Mutating a nanobody against a transposase

The target was a transposase, or possibly one domain of it; such enzymes move DNA segments within genomes.

Target sequence: MPPRNEALPTVMRRLAAGKMLMEGASVSDVAAQLHISENTVRKYRALMNEGGLESLRQMSVGGRSSVLDEAAMEWIAAALRGPASIHGFPSDAWTSNRLRELIRSRFGVSYSRVYTWQIATNLGLGHRLTKSRK

Starting nanobody: EVQLVESGGGTVQPGGSLRLSCEVSGTISSIRSSGWDRQAPGKQRELVATISSGGTTKYADSVKGRFAISRDKDKNTVYLEMNNLKPEDTAVYYCDVPYLRSGVGILSISWGQGTQVTVSS

Here is the predicted structure of the unmutated complex.
């Protein structure tokens, strides 16, 4: 039988965490028993509240956000080449925060500030992101 | 995987109206939002309108008050009503659908082949 997502160590750990949370285990107990961070357990709990164990099964490995493929990256590149105002922002400038919000609103994934900047850089469009003055 | 077919384009005079349709097929789970892009000859593709899974709509400033995006969940169809069309609205219009690929944790987006809208006097 080919490996399933449940056979991967990380997927198995996510499903185990979900089962423990369903049984009433605390965030700290789940984190300690499964050797994962409390932040990761809180993410799993949120996903469980939204869509049960199936939400955890579909989540990316290691509790990280899902990966954008080439088509999704090209959509983001097209957005960065134009003004941010087209996407509902109050001005034309792009920032890391605006790019994070664009990705969250369109794709439903929250990336770190650093990874978001790397996305723009890997597209050759890092120069489109202005730094916050504060 | 999601497949999209756009229709409803055509040629109209300035001030005219058109209604674009986008039929969505394939695996429908994990669709994150729907939108319409357009690309005029020699220009970059730009987002025109979006509708979230919860029904929130957003528009480019150039089309606010003239265009309306909607969705019929029963028919898996996304619409763009375009009113008071102007020559600068001439473009190929593409439906776009961001989605999570089932069982893999990869986020993708699909477009159709587009439908031509031409506004000429």
């Amino acid at each position: 039988m080919p490996p399933r997502n449940e056979a991967l160590p990380t997927v198995m750990r996510r499903l185990a965490a979900g089962k423990m949370l369903m049984e009433g285990a605390s965030v700290s107990d789940v984190a300690a028993q499964l050797h994962i961070s409390e932040n990761t357990v809180r993410k799993y709990r949120a996903l469980m509240n939204e869509g049960g164990l199936e939400s955890l099964r579909q989540m990316s490995v290691g509790g990280r956000s899902s990966v954008l493929d080439e088509a999704a990256m090209e959509w983001i590149a097209a957005a960065l080449r134009g003004p941010a105002s087209i996407h509902g922002f109050p001005s034309d400038a792009w920032t890391s925060n605006r790019l994070r919000e664009l990705i969250r609103s369109r794709f439903g994934v929250s990336y770190s500030r650093v990874y978001t900047w790397q996305i723009a850089t890997n597209l050759g469009l890092g120069h489109r992101l202005t730094k916050s003055r504060k | 995987e999601v497949q999209l077919v756009e229709s409803g384009g055509g040629t109209v005079q300035p001030g005219g109206s058109l209604r674009l349709s986008c039929e969505v097929s394939g695996t429908i789970s994990s669709i994150r939002s729907s939108g319409w892009d357009r690309q005029a000859p020699g220009k970059q593709r730009e987002l025109v309108a979006t509708i979230s899974s919860g029904g929130t709509t957003k528009y480019a400033d150039s089309v606010k008050g003239r265009f309306a995006i909607s969705r019929d969940k029963d028919k898996n169809t996304v619409y763009l009503e375009m009113n008071n069309l102007k020559p600068e609205d001439t473009a190929v219009y593409y439906c776009d659908v961001p989605y999570l690929r089932s069982g893999v944790g990869i986020l993708s987006i699909s477009w159709g082949q587009g439908t031509q809208v031409t506004v000429s006097s």

The site combined helical target residues, including A71, W75, R106 and F107, with loop residues such as S66 to D69. Numbering runs sequentially along each chain, without an antibody scheme. All structures here were modeled, so every effect on binding is a prediction. Each step mutated the template, meaning the best design so far.

1. Following G35->D in CDR1 and Y59->S in CDR2, the target was predicted to be bound far worse than by the starting template. Binder G35 had grazed target R106, and binder Y59 had grazed target I86. Aspartate might have attracted the arginine, but perhaps lacked room. The variant could not be placed reliably and was discarded.

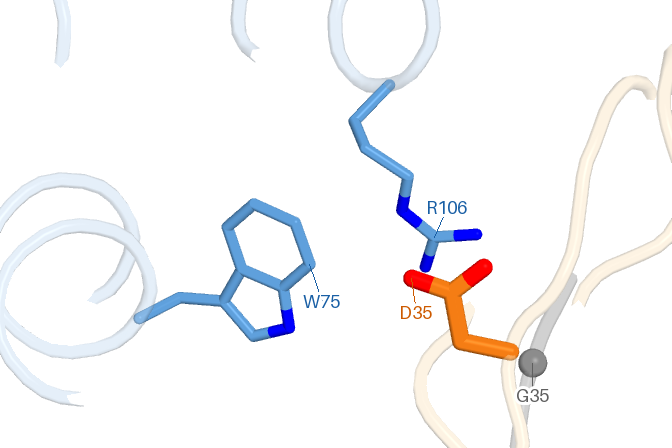
G35->D overlaid on the template's pose near target W75 and R106, with old side chains gray, new ones orange and target residues blue. The close-ups each come from a single predicted structure, whose polar contacts are dashed; the text follows the consensus of the predictions, so the two can differ.

2. Versus the template, L100->A, V104->Y and I109->V, all in CDR3, bound worse in the model. Binder L100 had only brushed target S66, and V104 had no stable partner, whereas I109 had rested against target A71, W75 and F107. The shorter valine may have underfilled that hydrophobic patch, though the pose was too uncertain to tell. The template stayed.

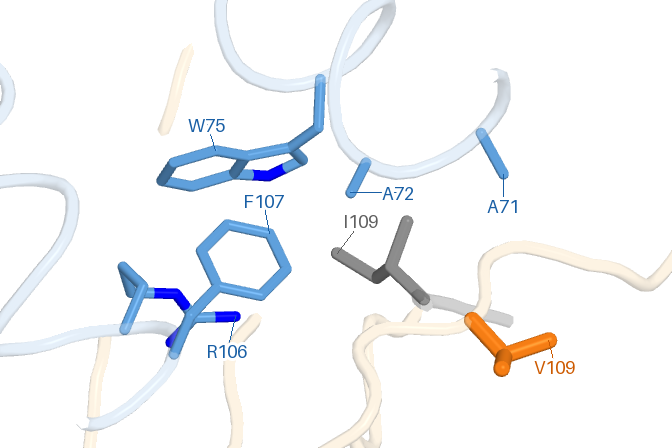
I109->V overlaid on the template's pose near target A71, W75 and F107.

3. In the variant with T56->I in CDR2 plus P98->A and G105->N in CDR3, the predicted hold on the target was stronger. Binder N105 kept glycine's backbone hydrogen bond to target V67 and added packing against S66. Binder A98 still met target F107 but left R106, and position 56 stayed out of contact. Binder S34, A60 and I109 lost contacts with target R106, I86 and F107, respectively. The new packing may have helped, but no mutation was isolated. This became the template.

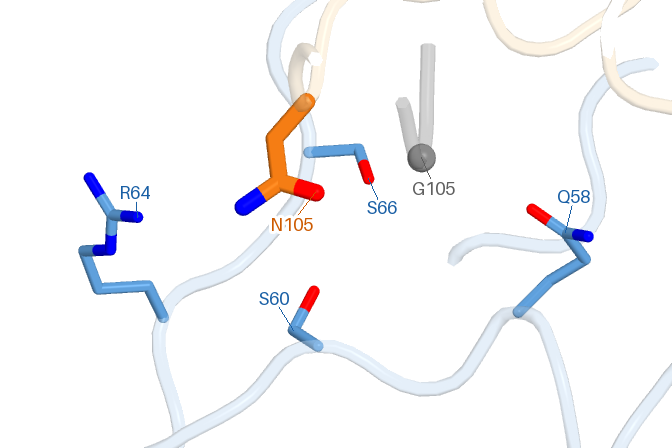
G105->N near target R64 and S66.

4. Following T50->W in CDR2 and S108->V in CDR3, predicted binding was far worse than the template's. Binder T50 had lain against target R106, where tryptophan may be too bulky. Valine removed the hydroxyl with which binder S108 had hydrogen-bonded to target D69. No dependable pose emerged, and both were dropped.

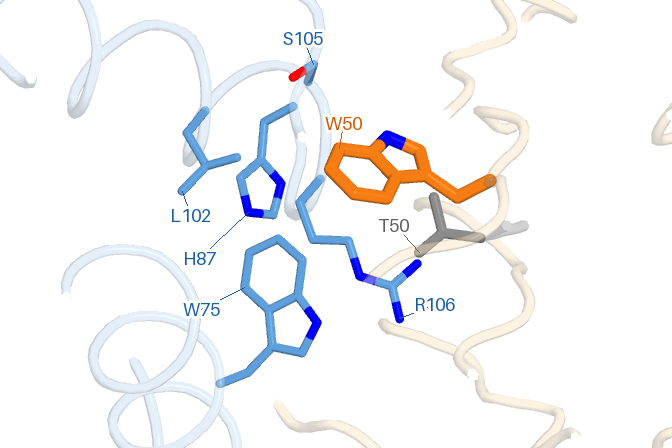
T50->W near target W75, H87 and R106.

5. Versus the template, G35->H, L100->S and S108->V were expected to bind far worse. The first two altered marginal contacts with target R106 and S66, while the third again put a nonpolar group where a hydroxyl had served target D69. That shared loss was a plausible cause, but the binder's placement was unresolved. None was kept.

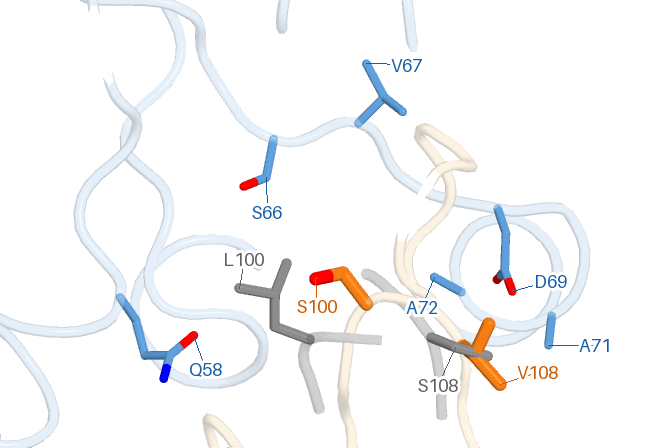
S108->V and L100->S overlaid on the template's pose near target S66 and D69.

6. In the variant with S33->W in CDR1 and G54->Y in CDR2, the computed hold was far weaker. Binder S33 had nestled against target R106, hydrogen-bonding to its backbone and side chain, and binder G54 had shared a backbone hydrogen bond with target E50. Large rings may not have fitted where these small residues sat. The model found no convincing arrangement, and the template stood.

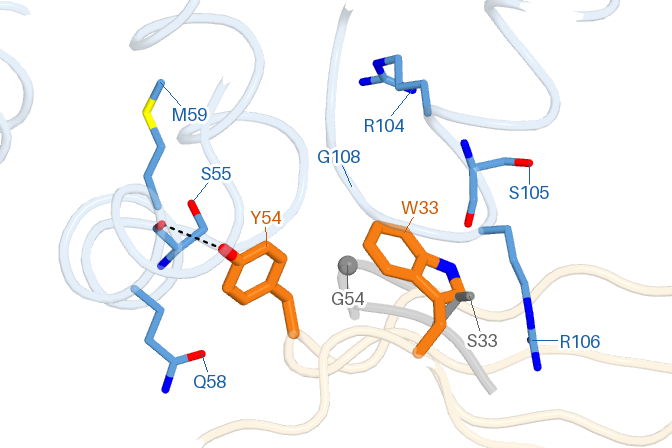
S33->W and G54->Y near target Q58, S105 and R106.

7. Following L100->Y and R101->N in CDR3, the target was expected to be bound far worse. In this template, the two binder residues only skimmed target S66 and D69, respectively. Removing a positive charge near the aspartate might have mattered, but such light contacts explained little, and the new pose was unreliable. Both were rejected.

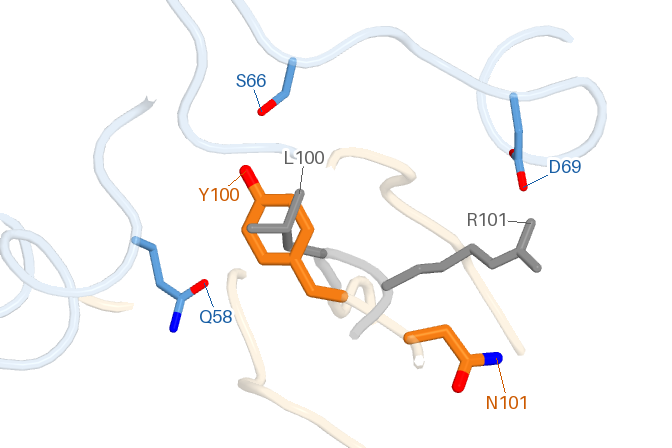
L100->Y and R101->N overlaid on the template's pose near target S66 and D69.

8. Versus the template, S30->N and G35->D in CDR1, with K58->F in CDR2, bound far worse in the prediction. Binder S30 and G35 had just reached target Q58 and R106. Binder K58 had formed a salt bridge with target E101, which phenylalanine cannot do. Either that loss or crowding at position 35 could have contributed. The variant had no trustworthy pose and was set aside.

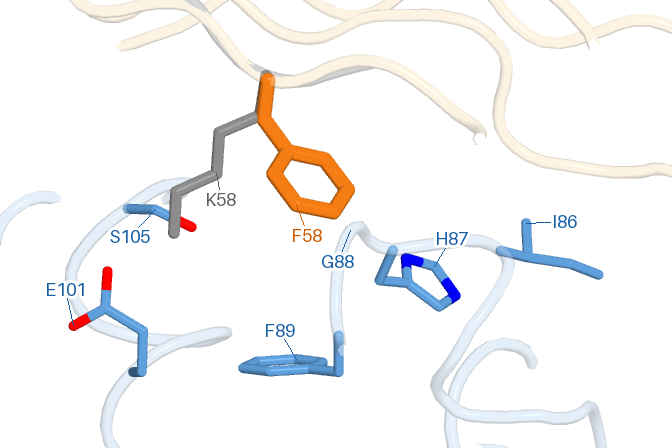
K58->F overlaid on the template's pose near target H87 and E101.

9. In the L100->Y and L107->F variant, the modeled hold was far weaker. Binder L100 was peripheral, but L107 had sat among target S66, L68, F107 and V109, with its backbone hydrogen-bonded to V67 and D69. A rigid ring might have disturbed both the packing and the backbone pairing, although the earlier variant carrying Y100 had also fared badly. The complex was poorly defined, and the template remained.

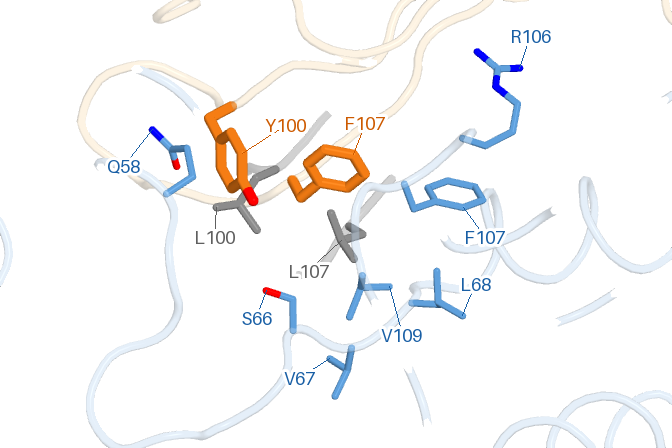
L107->F and L100->Y overlaid on the template's pose near target S66, L68, F107 and V109.

10. Following G54->E and G55->H in CDR2, the target was predicted to be bound about as well as by the template. The binder lost G54's backbone hydrogen bond and G55's faint contact with target E50, and neither replacement found a lasting partner. That attachment therefore seemed dispensable, which pointed toward S33->W as the likelier problem in step 6. Neither was adopted.

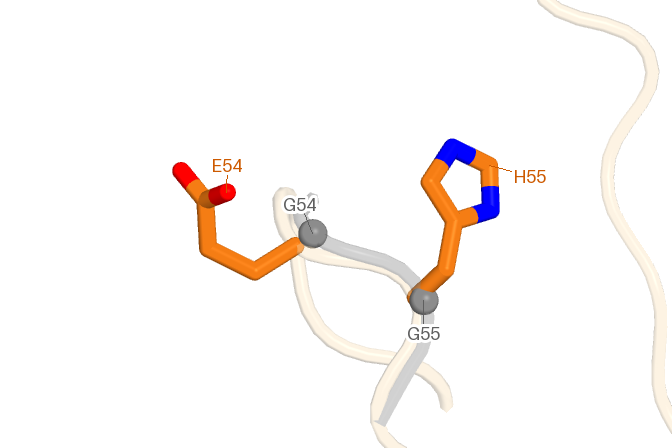
G54->E and G55->H, with the old binder overlaid on the new pose and no target residue near enough to draw.

11. Versus the template, K58->L and the CDR3 mutation D96->R were computed to bind far worse. They removed the charges that had paired binder K58 with target E101 and binder D96 with target R106. Arginine facing arginine would probably repel, though no credible pose was available to confirm it. Both were discarded.

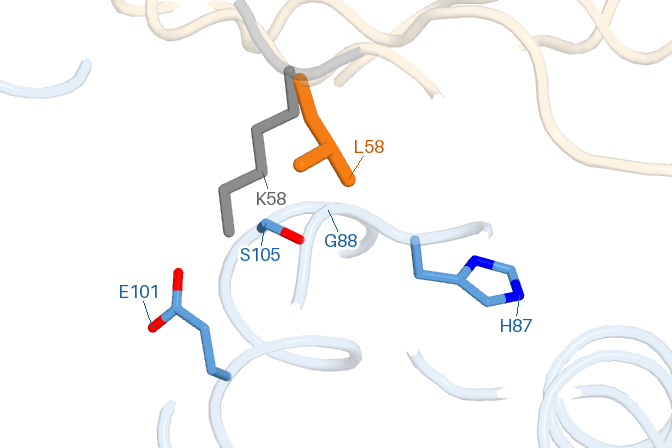
K58->L overlaid on the template's pose near target H87 and E101.

12. In the variant with N105->R and I106->T in CDR3, the predicted hold was stronger. Binder R105 gave up asparagine's packing on target S66 and backbone bond to V67, and T106 touched target D69 more lightly than isoleucine had. Binder I109 regained target F107, while framework L47 lost target H87. The restored hydrophobic packing may have helped, but the contacts did not clearly explain the gain. This became the template.

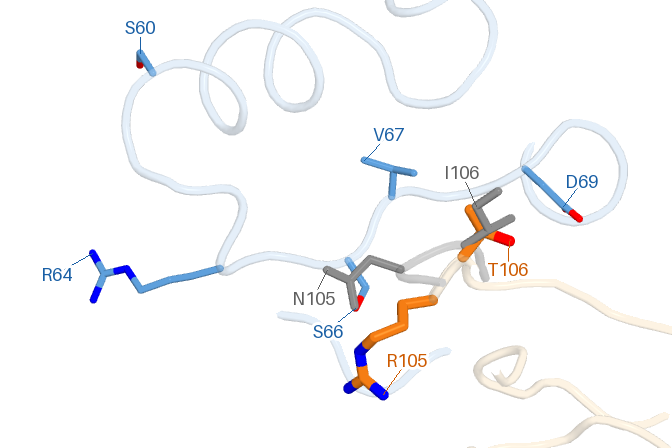
N105->R and I106->T near target S66, V67 and D69.

13. Following R101->Y, L107->V and I109->T in CDR3, expected binding was far worse than the template's. Tyrosine could not keep binder R101's salt bridge with target D69. Valine shortened the side chain lying against target L68 and V109, and threonine brought a hydroxyl to the nonpolar patch around target W75. Any could have hurt, and the binder's position was uncertain. None was retained.

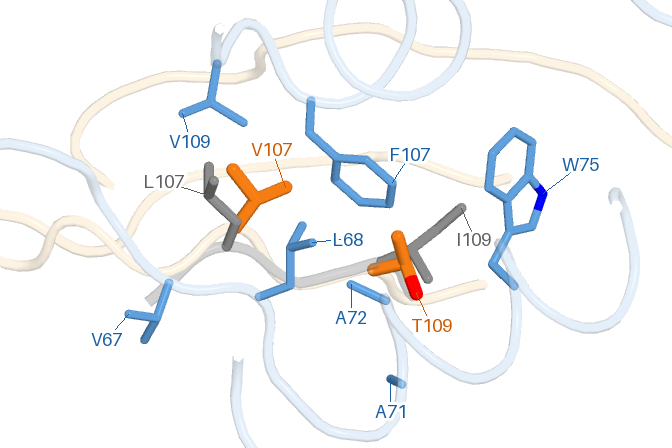
L107->V and I109->T overlaid on the template's pose near target L68, W75, F107 and V109.

14. Versus the template, K58->R and R101->K bound about equally well in the model. Binder K58 had by now only grazed target H87 and S105; arginine hydrogen-bonded to the H87 backbone and formed a salt bridge with E101. Binder K101 preserved the bridge to target D69, against which T106 now packed. Either positive side chain seemed acceptable at these positions, but the extra contacts brought no clear gain, and the template stayed.

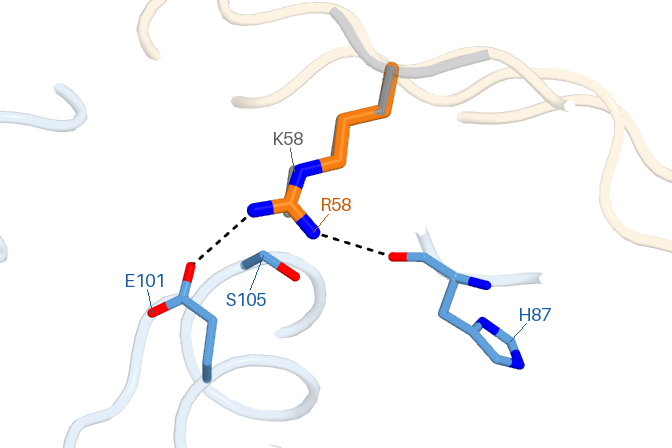
K58->R near target H87, E101 and S105, with the old binder overlaid on the new pose.

15. In the variant with S102->A and R105->N in CDR3, the computed hold was weaker. Binder position 102 had no consistent contact either way. Binder N105 recovered its packing on target S66 and backbone bond to V67, and also hydrogen-bonded to S66, so the contacts did not explain the decline. With step 12, this hinted that arginine suited position 105, though it was never tested alone. Both were dropped.

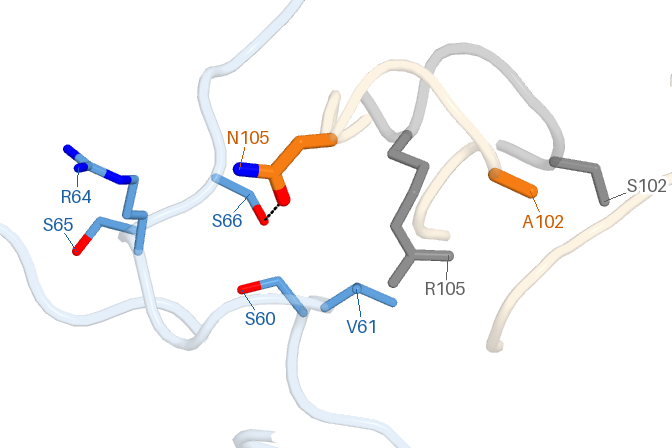
R105->N and S102->A near target R64, S65 and S66, with the old binder overlaid on the new pose.

16. Following S33->V and D96->N, the target was predicted to be bound worse than by the template. Binder V33 lost serine's hydrogen bonds and packing with target R106, and N96 reduced a salt bridge with that arginine to a hydrogen bond. The pose shifted: binder D37 paired with R106, while binder R32 lost target F107 and G108. The substitute bridge apparently did not compensate, and the template was kept.

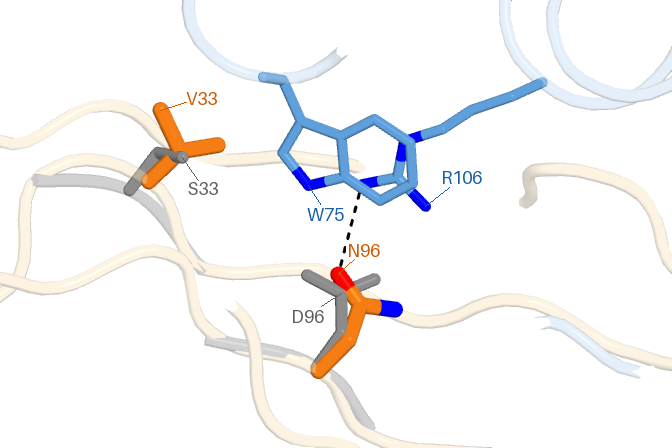
S33->V and D96->N near target W75 and R106, with the old binder overlaid on the new pose.

The best design came from step 12 and carried T56->I, P98->A, G105->R and I106->T. It was predicted to bind far better than the starting nanobody, with moderate confidence in its interface.

Final sequence: EVQLVESGGGTVQPGGSLRLSCEVSGTISSIRSSGWDRQAPGKQRELVATISSGGITKYADSVKGRFAISRDKDKNTVYLEMNNLKPEDTAVYYCDVAYLRSGVRTLSISWGQGTQVTVSS

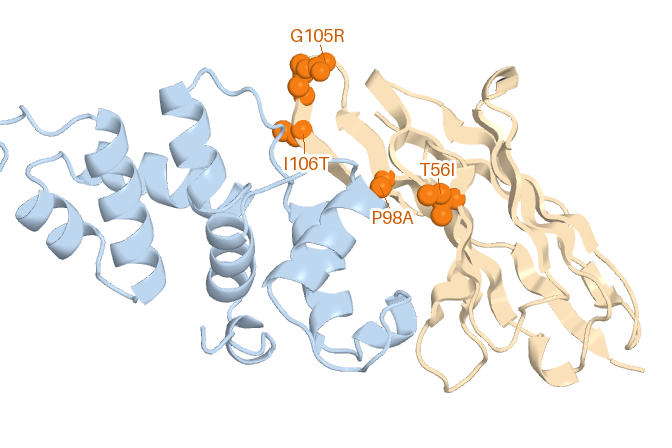
The final complex, with the target pale blue, the binder pale orange and side chains that differ from the start as orange spheres.

Because mutations always came in groups, preferences at single positions remain inferences. Around target R106, the predictions favored a negative charge at binder 96 and small hydroxyl-bearing residues at 33 and 50, with binder R32 bonding to the neighboring target backbone. At target D69, they favored arginine or lysine at binder 101 and serine at 108. The target's hydrophobic surface, spanning L68, A71, W75, F107 and V109, suited binder A98, L107, I109 and W111, with the L107 backbone pairing along the target loop. Arginine at binder 105 was tentatively preferred despite its sparse contacts.

The predictions argued against bulk at binder 33 and 50, replacing G35, resizing L107 or I109, and removing the polar partners of target R106 and D69. Variants that replaced binder L100 or removed the charge at 58 also fared poorly, although accompanying mutations may have been responsible.